The binder covers a largely helical surface of the Drosophila protein GEO12082p1, where leucines, alanines and a tyrosine lie among charged side chains. It is a minibinder of 81 residues in three helices.

Target sequence: MFRRTNADPVIRQFILRTAVLNYLGKSLREQYNEYCLLRTQHENIRLKTASDQELEDLPTLSELFEMQQLKTAATHRLLMREYQELLAYMMDKSDLWDSQEYFKAKSALGAAIHNLRVCAPTKPMD

Starting binder sequence: EEEEEEEEEKEEEIEEIVEEFMEKMMSAIDKILAAALANGSSSTGVYRAILEVNDRPMKKFVRILDKINKEEKEEEEEEKE

In silico complex, binder last:
């Protein structure tokens, strides 16, 4: 009976890193959606003849947009780093390939790469 | 058996601790942003603060695991005293 699997430091790392990737992926999607909304609001004021009320709100909206861009970019970088570290860790610990926790970690890697491709807020450097 | 339930409880405990930690880290970023809006802080200072949070996550994850193990041992020792 292999009842001590979760006491194994490697299995604990799979659980920990999987939870981190899933959280970061969810956070990145939420932040990217807010970034897109702020970008649209910001562009709409700049492209239209602005009312006096909209002109009073523009500096605050510009600060919110910039801060959301920075936040989303930071989360994107965190997800990329944790993805790379889990991938390397799993390649190093591949003899646990048949564990449930390994399978869950592999699935989290797939979801992370998808989120990294879809939710990239700072594409001026392509 | 009862051992299987014990393993699932430990996995759920680790996941809950990670989720709580990640929420706090994201909340710290929100607080930095809210303070910048309230005070008109420079974007350079805000950017540096966010980058520092971005550079620390793996060290904190290792400490979370160590903290869980220490709390179990310290709880046992405190009961003896």
């Amino acid at each position: 009976m292999f009842r001590r699997t979760n006491a194994d430091p490697v299995i604990r790392q799979f659980i920990l890193r999987t939870a981190v990737l899933n959280y970061l992926g969810k956070s990145l999607r939420e932040q990217y959606n807010e970034y897109c909304l702020l970008r649209t609001q910001h562009e709409n004021i700049r492209l239209k003849t602005a009312s006096d009320q909209e002109l009073e709100d523009l500096p605050t909206l510009s600060e919110l947009f910039e801060m959301q861009q920075l936040k989303t970019a930071a989360t994107h970088r965190l997800l990329m780093r944790e993805y790379q570290e889990l991938l390397a860790y799993m390649m190093d610990k591949s003899d646990l390939w048949d564990s449930q926790e390994y399978f869950k970690a592999k699935s989290a890697l797939g979801a992370a790469i998808h989120n990294l491709r879809v939710c990239a807020p700072t594409k001026p450097m392509d | 058996e009862e051992e299987e339930e014990e393993e699932e409880e430990k996995e759920e405990e680790i996941e809950e601790i990670v989720e709580e930690f990640m929420e706090k880290m994201m909340s710290a970023i929100d607080k930095i942003l809210a303070a910048a809006l309230a005070n008109g802080s420079s974007s350079t200072g805000v950017y540096r603060a966010i980058l520092e949070v971005n550079d620390r996550p793996m060290k904190k994850f290792v400490r979370i695991l160590d903290k869980i193990n220490k709390e179990e041992k310290e709880e046992e020792e405190e009961e003896k005293e």

All structures and outcomes here are model predictions, and none has been checked by experiment. Each design is made from, and compared with, the best one so far, called the baseline. Mutations are always in the binder.

Problem: E11, on the binder's first helix, rests against target I15 and near the like-charged target E101. What does E11->K do?

Solution: The mutation is predicted to stabilize the complex and enters the baseline. Lysine keeps the I15 contact and probably relieves the repulsion from E101, although it now lies near the target's positive K104.

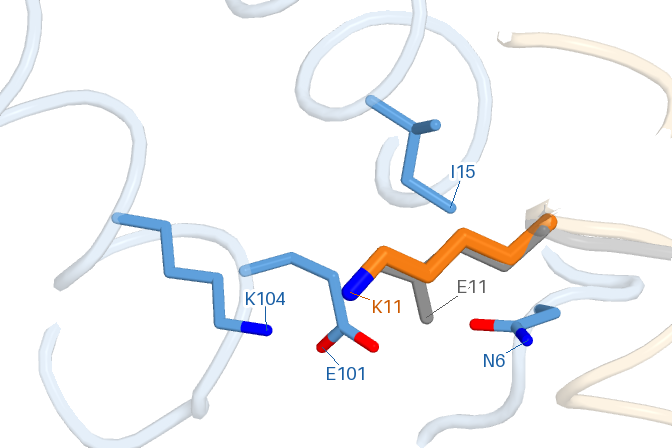
E11->K beside target I15, E101 and K104, with the old side chain gray, the new one orange and target residues blue. These views use one predicted model apiece and draw its polar contacts as dashes; the text follows the consensus of the predictions, so the two can differ.

Problem: Farther along that helix, L37 touches target E63 and M67. How does L37->F fare?

Solution: Computed binding is about the same, so leucine stays. The ring also reaches target E66 and L70, but the broader contact brings no evident benefit.

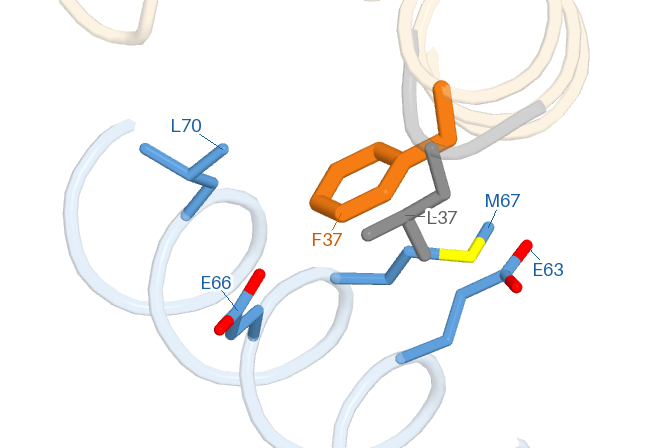
L37->F with target E63, E66, M67 and L70, the old binder overlaid on the new pose.

Problem: E15, in the first helix, only grazes target I15 and A19. What follows from E15->D?

Solution: Computed binding goes down sharply, and the binder can no longer be placed reliably. Such light contacts hardly explain this. Aspartate suits helices less well than glutamate, which may be the cause.

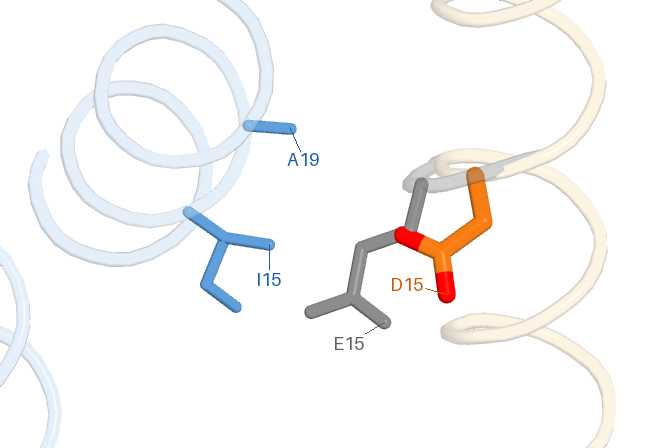
E15->D near target I15 and A19.

Problem: E15 brushes target I15 and A19, while F61, on the third helix, lies against target L16 and V20. What happens with E15->L and F61->L together?

Solution: Computed binding goes up, and both mutations join the baseline. Each leucine touches the same partners only lightly, but binder M22, P57 and M58 gain contacts with target V20, E82 and R17, respectively. The helices may settle better onto the surface, though neither mutation can be credited alone.

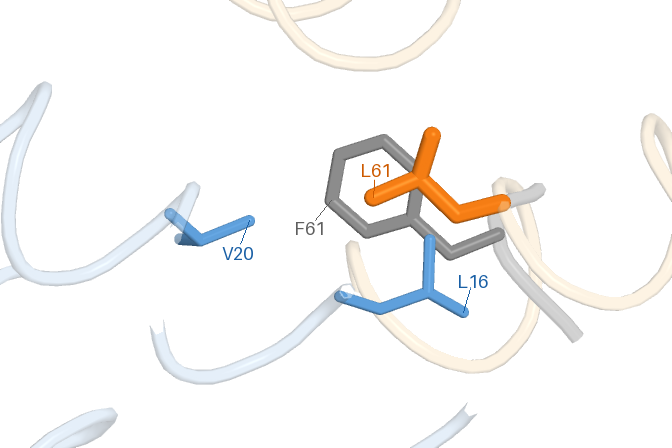
F61->L beside target L16 and V20.

Problem: The binder's L15 makes only glancing contact with target I15 and A19. What is the effect of L15->G?

Solution: It is predicted to destabilize the complex greatly. Glycine has no lasting contact, and binder E7 loses its hold on target T5 and N6. Glycine and aspartate are both poor helix formers, unlike leucine and glutamate, so this position probably supports the first helix.

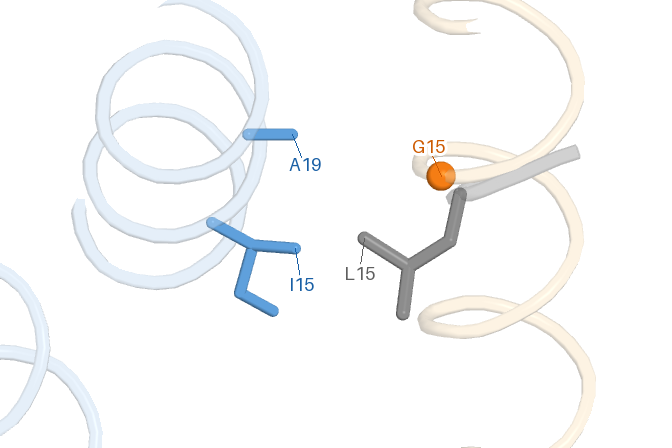
L15->G near target I15 and A19.

Problem: L65, on the third helix, nestles against target R12 and L16. How does L65->A compare?

Solution: Computed binding goes down. Alanine just skims target R12, Q13 and L16, and is probably too short to cover the nonpolar surface that leucine does.

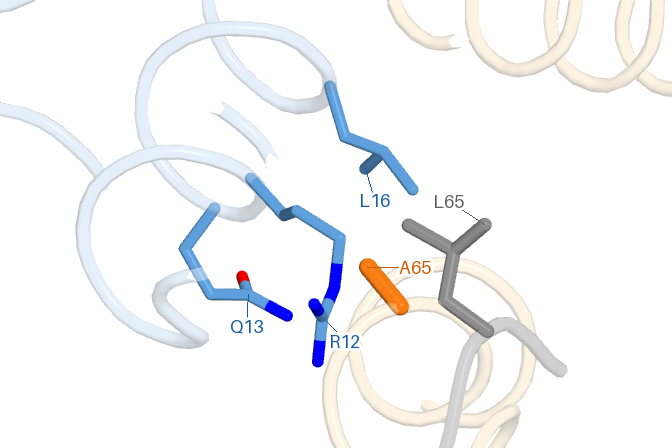
L65->A with target R12, Q13 and L16, the old binder overlaid on the new pose.

Problem: Y47, on the second helix, lies across target A73, A74 and R77. What comes of Y47->D?

Solution: This design is predicted to destabilize the complex. Aspartate forms a salt bridge with R77 but leaves both alanines. An exposed ion pair apparently cannot replace a ring covering nonpolar surface.

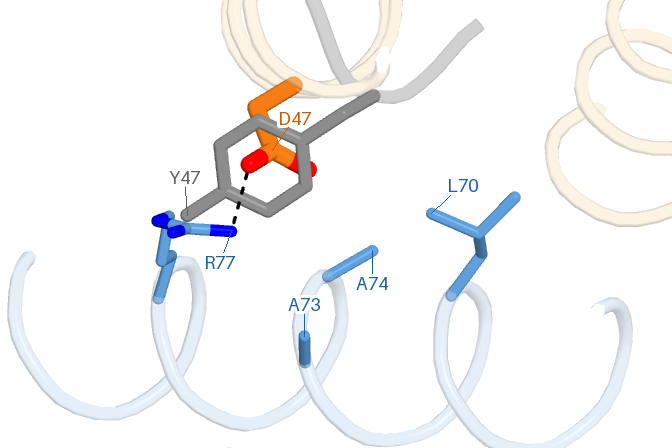
Y47->D among target L70, A73, A74 and R77.

Problem: L33, on the first helix, sits among target M67, L70 and K71. What does L33->R do?

Solution: Computed binding drops steeply, and no trustworthy docked arrangement emerges. Arginine would bring a long, charged side chain into a greasy patch beside a lysine, a likely mismatch in both shape and charge.

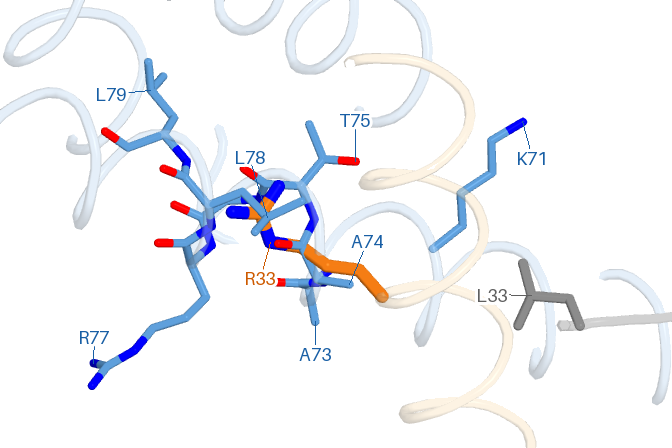
L33->R with target K71 and A73 through L79, the variant overlaid on the earlier pose.

Problem: In the current baseline, K11 touches target I15 and pairs with target E101, while L61 lightly meets target L16 and V20. What about K11->R with L61->W?

Solution: The pair is predicted to destabilize the complex severely. Arginine keeps both partners and tryptophan presses on L16 and V20, but binder P57 and M58 lose target E82 and R17. The bulky ring may displace the third helix, although its effect is not isolated.

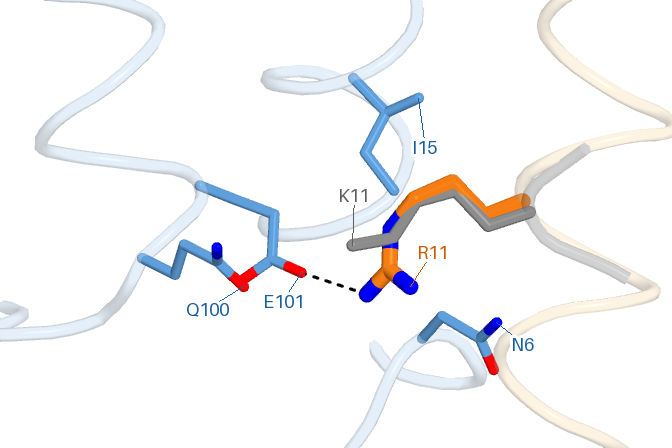
K11->R with target N6, I15, Q100 and E101.

Problem: Binder L65 contacts target R12 and L16. How does L65->D turn out?

Solution: Computed binding goes down. Aspartate touches target R12 and Q13, but forms no salt bridge with the arginine and loses L16. As with alanine, the missing nonpolar bulk is the likely cost.

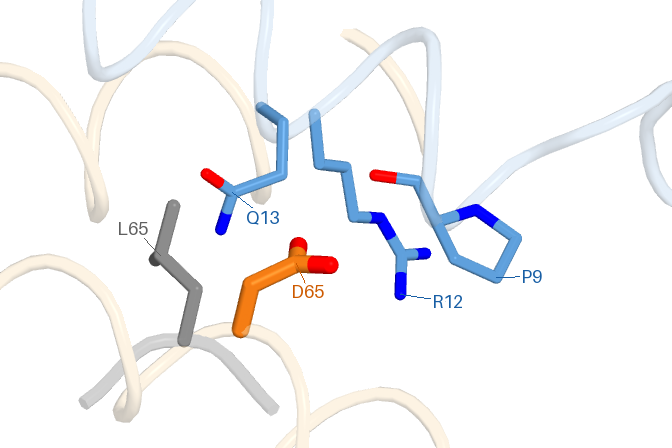
L65->D with target P9, R12 and Q13, the old binder overlaid on the new pose.

Problem: Next door on the third helix, D66 forms a salt bridge with target R12. What is the result of D66->S?

Solution: Computed binding hardly moves, and the baseline keeps aspartate. Serine makes no persistent contact, which suggests that the bridge contributes little, perhaps because water competes for both charges.

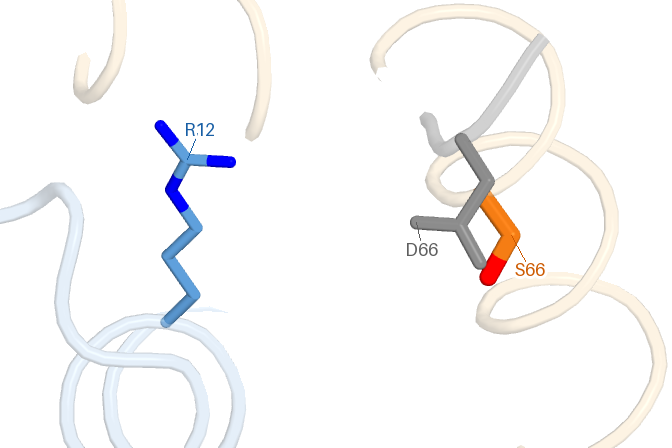
D66->S near target R12.

Problem: K11 contacts target I15 and E101, and L61 grazes target L16 and V20. What do K11->E and L61->Q do together?

Solution: Computed binding goes far down. Glutamate again faces the negative E101, while glutamine loses V20 and only brushes L16. Charge repulsion and a polar group on a hydrophobic patch may both contribute.

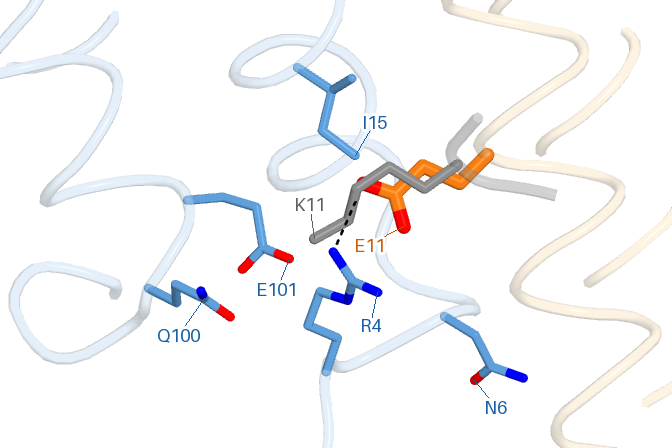
K11->E with target R4, N6, I15, Q100 and E101.

Problem: E7, early in the first helix, touches target T5 and makes a backbone hydrogen bond with target N6, while K11 meets target I15 and E101. How does E7->I with K11->R fare?

Solution: The combination is predicted to destabilize the complex. Arginine preserves lysine's contacts, whereas isoleucine leaves T5 and N6 and merely skims E101. Losing that attachment to the target's loop is a plausible cause, but arginine may share in the effect.

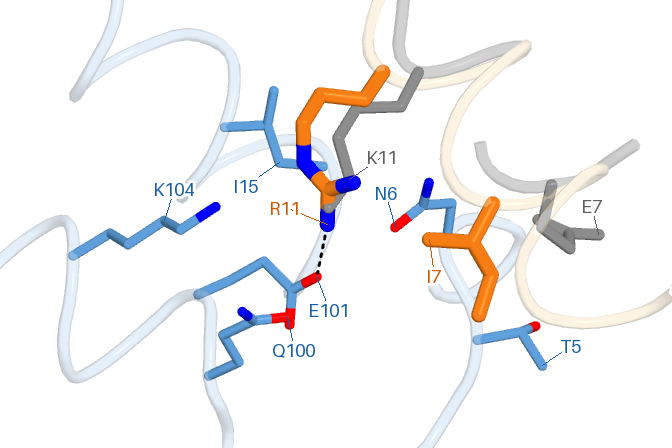
E7->I and K11->R with target T5, N6, I15, Q100, E101 and K104.

Problem: I14, on the first helix, lightly touches target I15 and L16, and I50, on the second, rests on target A74. What follows from I14->L and I50->F?

Solution: Computed binding goes down a long way, leaving the binder's position uncertain. Both sites remain hydrophobic, so shape may be the issue, whether altered branching at 14, a larger side chain at 50, or both.

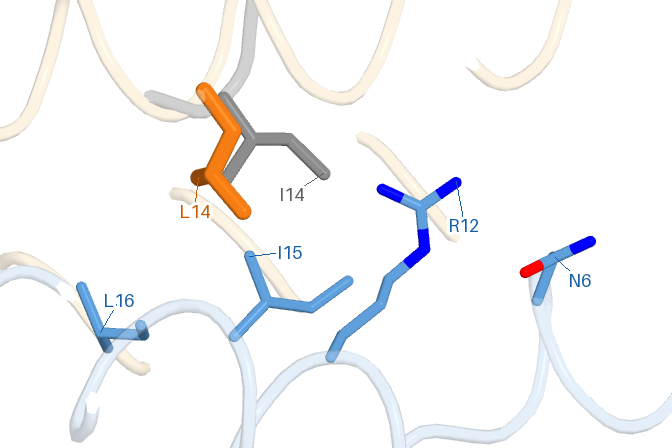
I14->L with target N6, R12, I15 and L16.

Problem: Y47 covers target A73, A74 and R77, and D55, in the loop after the second helix, forms a salt bridge with target R81. What happens with Y47->W and D55->Q?

Solution: Together they are predicted to destabilize the complex. Tryptophan keeps all of tyrosine's partners, but glutamine only grazes R81, and binder S43 and L51 lose target L70 and L78. The lost bridge or a shift caused by the larger ring could be responsible.

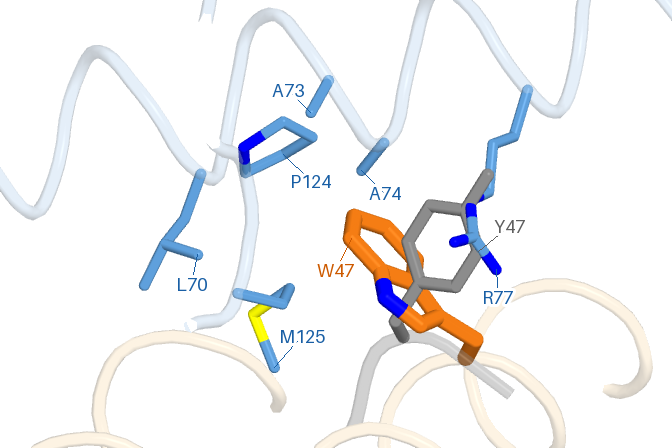
Y47->W with target L70, A73, A74, R77, P124 and M125, the old binder overlaid on the new pose.

Problem: E19, on the first helix, just reaches target Y23. What is the effect of E19->L?

Solution: Computed binding falls sharply. Leucine sits more closely against Y23, so the local contact does not explain the result. Binder E7 does lose target T5 and N6, suggesting a shift along the helix.

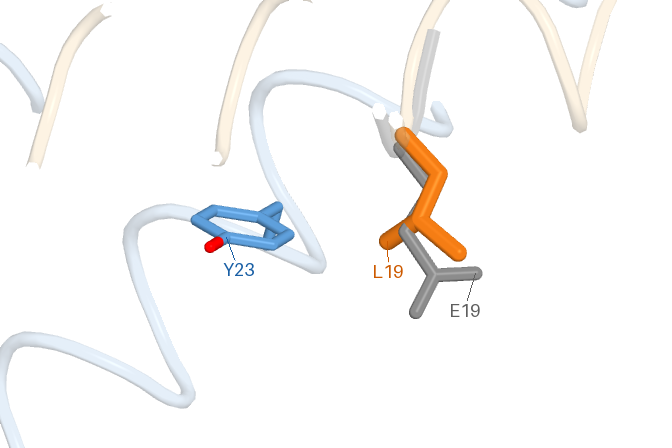
E19->L beside target Y23.

Problem: M58, near the start of the third helix, contacts target L16, R17 and V20. How does M58->A compare?

Solution: It is predicted to stabilize the complex and becomes part of the baseline. Alanine retains R17 and V20, while binder V62 now meets target L16 and binder R56 meets target E85. A small, helix-favoring residue may let this helix seat more comfortably.

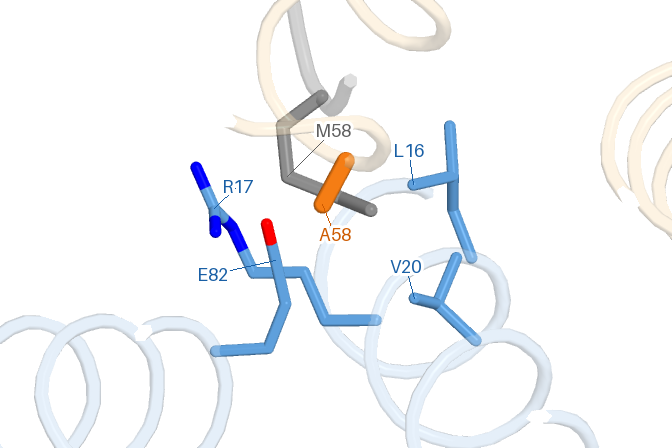
M58->A with target L16, R17, V20 and E82.

Problem: Binder E7 lies against target T5 and N6 and hydrogen bonds with N6. What does E7->D do?

Solution: Computed binding is essentially unchanged, and glutamate stays. Aspartate keeps both partners and still hydrogen bonds with N6, so either acid seems to serve.

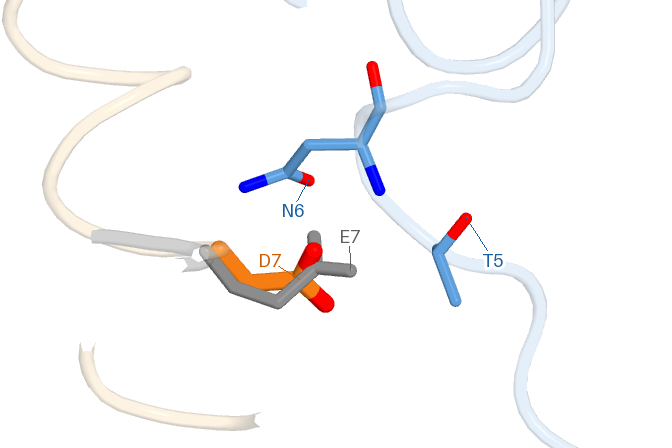
E7->D beside target T5 and N6.

Problem: Binder I14 now fits against target R12, I15 and L16. What comes of I14->E?

Solution: A large destabilization of the complex is predicted, with no dependable placement of the binder. Despite the nearby arginine, burying a charge against I15 and L16 is probably too costly.

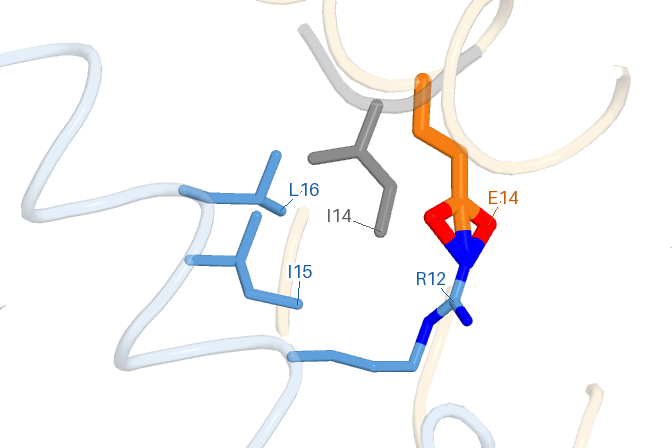
I14->E with target R12, I15 and L16.

The best design carries E11->K, E15->L, M58->A and F61->L. Its computed binding is far above that of the start, and its interface is predicted with confidence.

Final binder sequence: EEEEEEEEEKKEEILEIVEEFMEKMMSAIDKILAAALANGSSSTGVYRAILEVNDRPAKKLVRILDKINKEEKEEEEEEKE

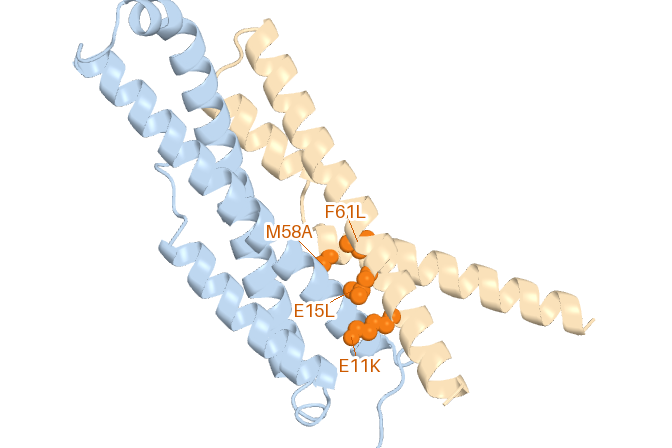
The final complex, with the target pale blue, the binder pale orange and side chains that differ from the start as orange spheres.

The predictions favor nonpolar side chains of fitting size on two target patches. Around target R12, I15, L16 and V20, they favor binder I14 and L65, with a small alanine at 58 and a leucine at 61 that was only tested alongside another mutation. Around target M67, L70, A73 and A74, they favor binder L33 and Y47. Binder V18, M22, I50 and L51 also line the modelled interface, though none was varied alone.

At the edges, the predictions favor lysine over glutamate at binder position 11, near target E101, a helix-forming residue at 15, and glutamate over leucine at 19. Either acid suits position 7, and the salt bridge from binder D66 appears dispensable. They argue against charges at binder positions 14, 33, 47 and 65, against glycine or aspartate at 15, and against adding bulk simply to gain contacts.